# Antibody Fv mutations against a PVC group cytoplasmic protein

Target, a cytoplasmic protein from the PVC group: MSEENTLENIKIDGSNLWKEENFTDLQVGSIRKMTPIKLDGTEDEMRTATYSATTNIMTPNGALPISGEIEATNLEEAVENFSDAINAAVKKLQEDMIKMQQEQANKIVTPEELRGGKNDIII

Starting Fv, with heavy (H:) and light (L:) chains each numbered sequentially: VH: EVQLQQSGAELVKPGSSVKISCKTSGDTFILQLINWVKQSHGKSLEWIGNISIVLNEIRYNQKFKGKATLTVDKSSSTAYIQLNSLTSEDSAVYYCARPPNTFNPDGLRAFAYWGQGTTLTVSS VL: DIVMTQSPASLSASVGDTVTITCRASEFISDDLTWYQQKQGGSPQLLVYAADNLADAVPSRFSGSGSGTQFSLKINRLQPEDFGTYYCQHYDSTTIAFGGGTKLEIK

In silico complex, binder last:
């Protein structure tokens, strides 16, 4: 009760603004471009834009989004490298699943604990 | 173009097993959810089960547990259904089918793509 | 388990007629209802998804409607190529169920 929880401590940092753009073909996935922006709304050309890829893995429980960074300097390169970014994210997911199975083999755990980990979103 | 190409018709004896293939092309196999559907003569379609390729997560219709086994071969972009302990009641057309891979949430729950079907005849 | 009940089981109609096929879910399914057409000798093909959205290349004489537990597929100005069997389907994270089908025969 002595400490105050107020919305006054929630402040946007005007010196660290980014413009978000999303590009999607509505089928395979989307590309998110993050462009650093100066406070006057113009692009900060001293910093580079970043690109990330997102697609869905189809599971029995529904769609599971997976994301990865795209190595690209423009949207054309991001489109060309989309598949590589997704393949890397999928490979990472598969490796993490194998590691988790190995850790469970080395532990005393219950089936309920095993099910708790399956619903996590993987990035 | 997305295509699902199934293996040819099978004529088999009771008590045996059969493995039906569904080869996919035209988009990314590993991201897909492959469903299997049975159609008996003049009867409605019955969902058998599905498999999430990358996660190797399988769900079966309870009616087909022990009857059907779903597998995939990622290197050949092929899904399989194995049917065991065959009887004449297993005689049917078997389809593979899948939803589109889309971010449009309205379309994720519909089978947009179907294989041509595989006729299985189990006779003495 | 959700049961999908289609009616009628069969229907005869003439070219040019308007026909309506119904599907009832045993439980509330919102708009998670899909329609398929299966022509003789072919695979099922997607007609309508999410109750009332036409799939690509489906003629506008087809329309879907309904929500909750009651759904309809309407075919205006019936054409010779429309004969076949129509199936409704519900698909959610726990259930994938098909209706019993409606056989549409052209007189």
């Amino acid at each position: 009760m002595s400490e105050e929880n107020t919305l006054e401590n929630i402040k946007i940092d005007g010196s660290n603004l980014w413009k978000e753009e999303n590009f999607t073909d509505l089928q395979v996935g989307s590309i998110r471009k993050m462009t650093p922006i100066k406070l006057d709304g113009t692009e900060d050309e001293m910093r580079t834009a970043t690109y990330s890829a997102t697609t869905n893995i189809m599971t029995p429980n529904g769609a599971l989004p997976i994301s990865g960074e795209i190595e690209a300097t423009n949207l054309e390169e991001a489109v060309e490298n989309f598949s590589d970014a997704i393949n890397a994210a999928v490979k990472k997911l598969q490796e993490d699943m194998i590691k988790m199975q190995q850790e469970q083999a080395n532990k005393i755990v219950t089936p309920e604990e095993l099910r708790g980990g399956k619903n996590d979103i993987i990035i | 173009e997305v295509q699902l190409q199934q293996s040819g018709a099978e004529l088999v004896k009771p008590g045996s097993s059969v493995k039906i293939s569904c080869k996919t092309s035209g988009d990314t196999f590993i991201l897909q959810l492959i469903n299997w559907v049975k159609q008996s003569h003049g009867k409605s379609l019955e969902w058998i089960g599905n498999i999430s390729i990358v996660l190797n997560e399988i769900r079966y219709n309870q009616k087909f547990k022990g009857k059907a086994t779903l597998t995939v071969d990622k290197s050949s972009s092929t899904a399989y259904i194995q049917l065991n302990s065959l009887t004449s009641e297993d005689s049917a057309v078997y389809y593979c089918a899948r939803p589109p891979n889309t971010f449009n949430p309205d379309g994720l729950r519909a089978f947009a793509y179907w294989g041509q079907g595989t006729t299985l005849t189990v006779s003495s | 388990d959700i049961v999908m009940t289609q009616s009628p089981a069969s229907l005869s109609a003439s070219v040019g007629d308007t026909v309506t096929i119904t599907c009832r879910a045993s439980e509330f399914i919102s708009d998670d209802l899909t329609w398929y057409q299966q022509k003789q000798g072919g695979s099922p093909q997607l007609l309508v998804y999410a109750a009332d959205n036409l799939a690509d290349a489906v003629p506008s004489r087809f329309s879907g409607s309904g929500s909750g537990t009651q759904f309809s597929l309407k075919i205006n100005r019936l054409q010779p190529e429309d004969f076949g069997t129509y199936y409704c389907q519900h698909y959610d994270s726990t259930t994938i169920a098909f209706g019993g089908g409606t056989k549409l025969e052209i007189k």

All structures and binding changes here were computed from predicted interfaces, and none was measured.

## H:E57->L + H:T102->S

H:E57 in CDR-H2 rested against target P60, while H:T102 in CDR-H3 grazed target Q27 and N56. The candidate ranked about level with the starting design, which was retained. H:L57 kept no steady contact and H:S102 formed a backbone hydrogen bond to target N56, changes that may have offset each other.

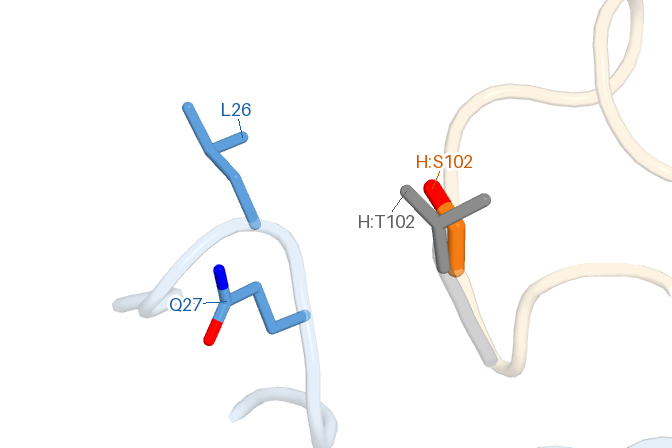
H:T102->S near target L26 and Q27, with the old side chain gray, the new one orange and target residues blue. Here and below, any dashes link polar atoms that lie close in one sampled model; only those that persist from model to model count as bonds in the text.

## H:L31->T + H:Q32->Y

In CDR-H1, H:L31 shared a backbone hydrogen bond with target M58, which H:Q32 only brushed. The predicted effect was negative, and both mutations were dropped. No reliable pose emerged to show whether the polar threonine or the bulky tyrosine was responsible.

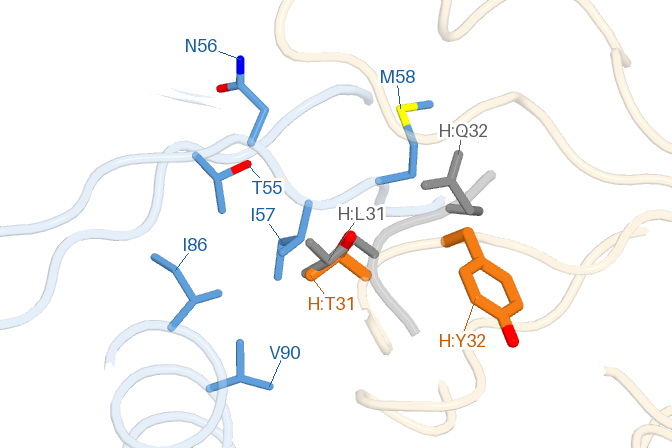
H:L31->T + H:Q32->Y with target T55 to M58, I86 and V90.

## H:E57->A + H:T102->S

Alanine replaced the glutamate lying against target P60, and serine again replaced the threonine near target Q27 and N56. The pair was predicted to be tolerated, without benefit, and was not kept. H:A57 still met P60, H:S102 remained marginal, and H:I58 and H:Y60 reached target I122. The glutamate's charge appeared dispensable.

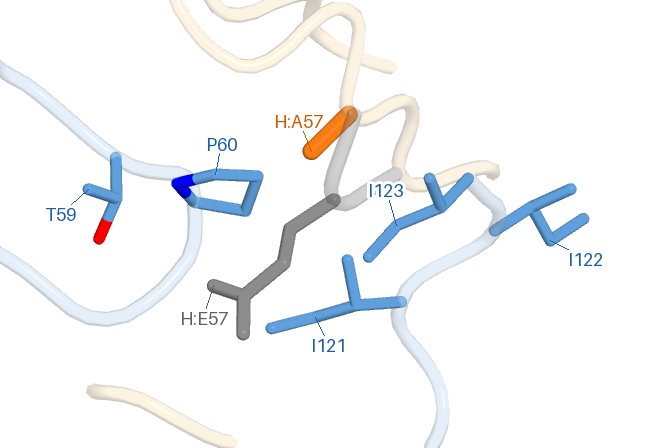
H:E57->A with target T59, P60 and I121 to I123.

## H:L55->F + H:T102->S + H:F103->M

H:L55 in CDR-H2 contacted target T59 and M97. In CDR-H3, H:T102 skimmed target Q27 and N56, and H:F103 lay against target G29, S30 and T55. This candidate ranked better and became the best design so far.

H:F55 kept the leucine's partners and added target I57, L64 and L93, suggesting that the ring filled a hydrophobic patch more fully. H:S102 made backbone hydrogen bonds with target Q27 and N56, and the flexible H:M103 settled against target L26 and G29. Serine had brought no gain in earlier pairs, but no mutation's contribution was isolated.

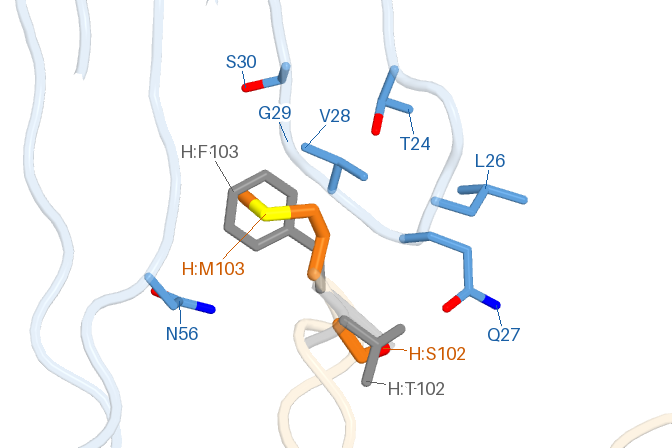
H:F103->M + H:T102->S with target T24, L26 to S30 and N56.

## H:L31->R + H:V54->R

H:L31 bonded to the backbone of target M58, while H:V54 in CDR-H2 touched target I57 and V90 and made a backbone hydrogen bond to Q94. The two arginines were predicted to be severely damaging and were discarded. The Fv could not be placed with confidence, plausibly because long, charged side chains suited this largely nonpolar surface poorly.

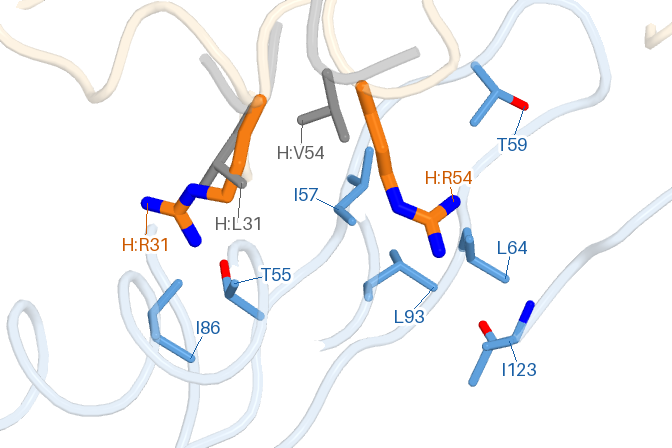
H:L31->R + H:V54->R, laid onto the earlier pose, near target I57, L64, I86 and L93.

## H:V54->L + H:E57->R + L:S93->M

H:V54 engaged target I57, V90 and Q94, H:E57 touched target P60, and L:S93 in CDR-L3 touched target N61. The candidate ranked far worse and was set aside. It had no dependable pose; all three side chains had grown, so crowding was one possible cause.

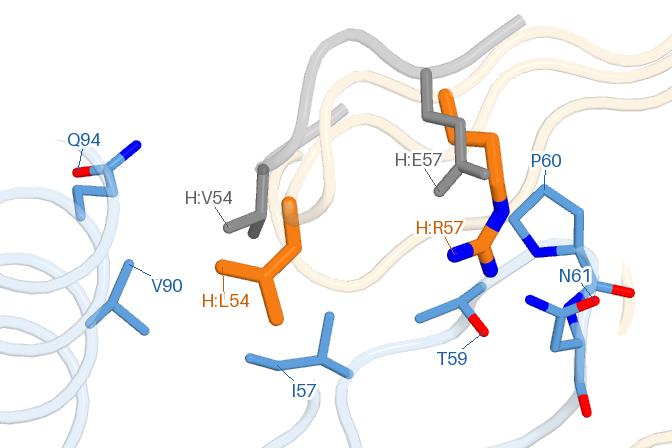
H:V54->L + H:E57->R, laid onto the earlier pose, with target I57, T59 to N61, V90 and Q94.

## H:E57->L + H:I58->T

H:E57 leaned on target P60, whereas its CDR-H2 neighbor H:I58 had no stable target contact. The pair was computed to be favorable and was carried forward.

H:L57 covered target T59 and P60, a reasonable match for a nonpolar side chain, and H:T58 grazed P60. H:L31 gained target V28, and H:M103 gained target Q27 and a backbone hydrogen bond with L26, although some packing on target M58, V90 and M97 was lost. Since H:E57->L had appeared in a neutral candidate, the benefit probably depended on H:T58 or on the mutations already adopted.

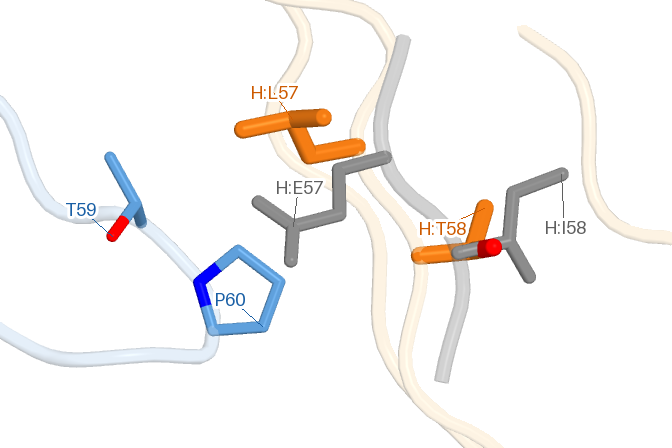
H:E57->L + H:I58->T beside target T59 and P60.

## H:L33->M + H:V54->L

H:L33 in CDR-H1 lay across target M58, T59 and P60, and H:V54 touched target I57 and bonded to Q94. The predicted effect was strongly negative, so neither mutation was kept. H:M33 retained the same partners, H:L54 contacted target I57, V90 and Q94, and H:M103 lost target Q27. These modest differences did not explain the large decline.

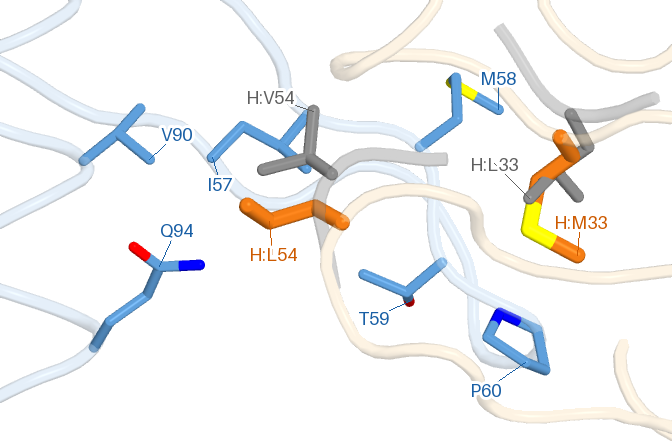
H:L33->M + H:V54->L with target I57 to P60, V90 and Q94.

## H:L31->M + H:L33->I + H:L57->D

H:L31 touched target V28 and I57 and bonded to M58, H:L33 spanned target M58 to P60, and H:L57 covered target T59 and P60. Replacing all three ranked far worse than the best design so far, which was retained.

The pose shifted. H:M31 met target I57 and V90 without the M58 bond, H:I33 kept its partners, and H:D57 touched only P60. H:V54 and H:F55 left target I57, and H:M103 lost its bond with target L26. These losses probably outweighed new contacts with target N87, Q94 and M97.

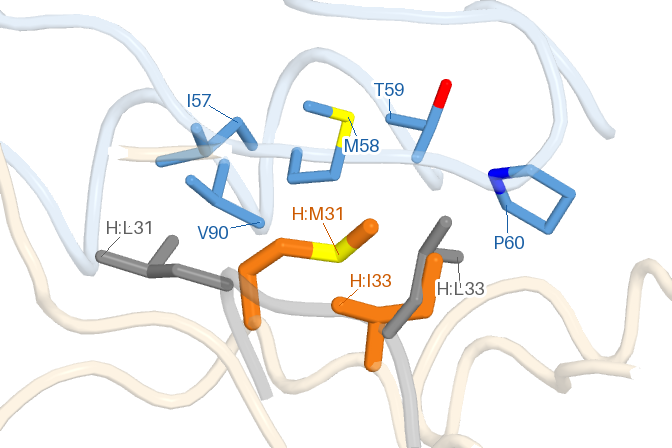
H:L31->M + H:L33->I, with the old binder laid onto the new pose, near target I57 to P60 and V90.

## H:L31->F + H:S52->A

H:L31 engaged target V28, I57 and M58, while H:S52 in CDR-H2 lightly touched target M58 and P60. The pair was computed to be highly unfavorable and was rejected. No trustworthy pose resulted. The ring may have been too bulky, or the serine hydroxyl, which bonded to M58 in the starting design, may still have mattered.

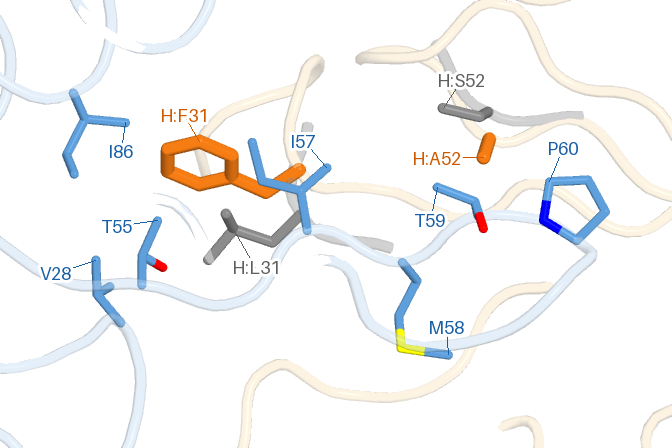
H:L31->F + H:S52->A, laid onto the earlier pose, near target V28 and I57 to P60.

## H:L31->I + H:N101->L

H:L31 contacted target V28, I57 and M58, and H:N101 in CDR-H3 rested on target Q27. This candidate ranked far worse and was not adopted. In a shifted pose, H:I31 kept I57 and the M58 bond but lost V28, H:L101 only brushed Q27 and V28, and H:M103 lost its bond with target L26. A looser hold on this target loop was a likely cause.

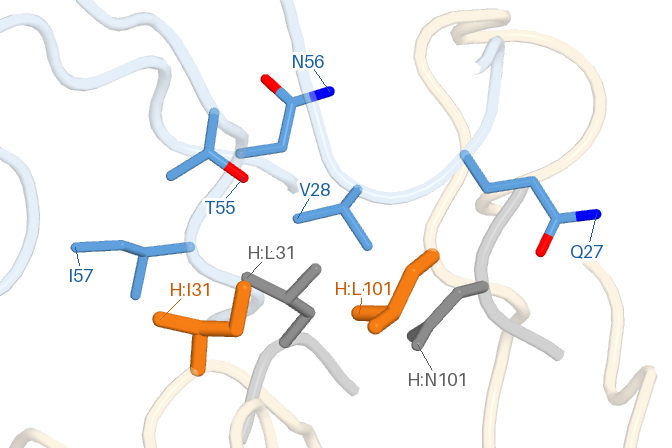
H:L31->I + H:N101->L with target Q27, V28 and T55 to I57.

## H:L33->V + H:N101->Q + H:M103->S

H:L33 covered target M58 to P60, and H:N101 touched target Q27. H:M103 lay against target L26, Q27 and G29 and bonded to the L26 backbone. The combination was predicted to be very damaging and was dropped. Its pose was too uncertain to interpret, though serine would be expected to supply little of methionine's packing.

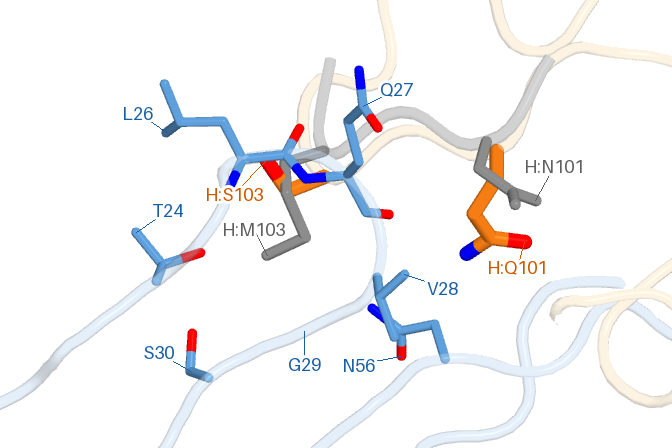
H:M103->S + H:N101->Q, laid onto the earlier pose, with target T24, L26 to S30 and N56.

## H:L31->I + H:L33->F + H:N101->L

Beforehand, H:L31 met target V28, I57 and M58, H:L33 met target M58 to P60, and H:N101 met target Q27. The candidate ranked worse, leaving the best design so far unchanged.

The Fv shifted, with H:I31 losing steady contact, H:F33 staying on M58 to P60, and H:L101 moving to target T55 and I86. New hydrogen bonds from H:S102 to target T55 and N56 apparently did not compensate for lost packing on I57 and the lost bond with target L26.

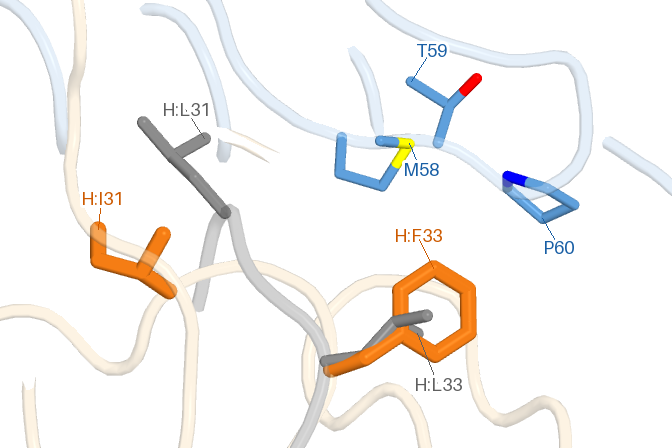
H:L33->F + H:L31->I, with the old binder laid onto the new pose, near target M58, T59 and P60.

## H:L33->A + H:R109->K

H:L33 lay across target M58, T59 and P60, while H:R109 in CDR-H3 had no consistent target contact. The pair was predicted to be advantageous and was kept.

H:A33 touched only M58, and H:K109 also made no steady contact. As the pose shifted, H:N50 packed against P60 and bonded to its backbone, and H:S52 bonded to the M58 backbone. H:V54 lost its bond to target Q94, and H:M103 lost target Q27. Alanine may have made room for CDR-H2 to approach, although an indirect effect of lysine could not be excluded.

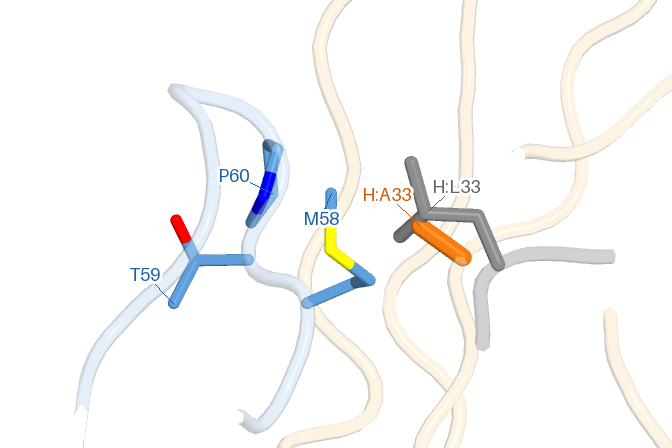
H:L33->A beside target M58, T59 and P60.

## Final design and target preferences

The overall best design carried H:L33->A + H:L55->F + H:E57->L + H:I58->T + H:T102->S + H:F103->M + H:R109->K. It ranked far better than the start, and its interface was predicted with moderate confidence.

Final sequences: VH: EVQLQQSGAELVKPGSSVKISCKTSGDTFILQAINWVKQSHGKSLEWIGNISIVFNLTRYNQKFKGKATLTVDKSSSTAYIQLNSLTSEDSAVYYCARPPNSMNPDGLKAFAYWGQGTTLTVSS VL: DIVMTQSPASLSASVGDTVTITCRASEFISDDLTWYQQKQGGSPQLLVYAADNLADAVPSRFSGSGSGTQFSLKINRLQPEDFGTYYCQHYDSTTIAFGGGTKLEIK

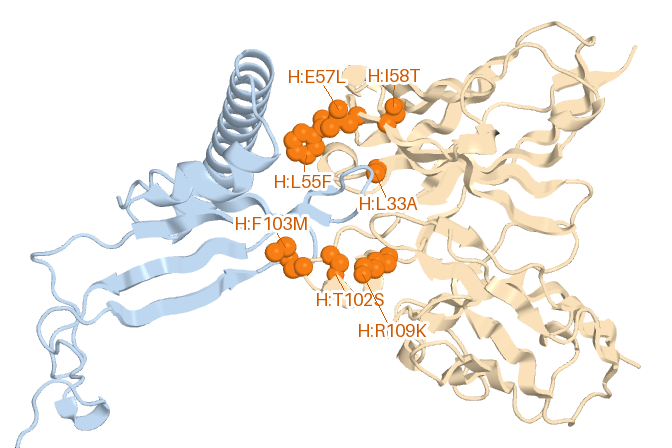
The final complex, with the target pale blue, the binder pale orange and mutated side chains as orange spheres.

The predictions favored a heavy-chain interface combining hydrophobic packing with hydrogen bonds to the target backbone. Aliphatic H:L31 and H:V54 and aromatic H:F55 surrounded target I57, with the latter two reaching the helix at target V90 to Q94. Along target M58 to P60, the favored arrangement was a small H:A33, polar H:N50, H:S52 and H:R59 bonding to the backbone, and nonpolar H:L57 and H:L108 alongside. H:N101, a small H:S102 and a long, nonpolar H:M103 held the target L26 to G29 loop.

The predictions disfavored every candidate that replaced H:L31 or H:N101, enlarged H:V54, removed the H:S52 hydroxyl or shortened H:M103. Because these mutations were always tested in combination, each preference remained an inference.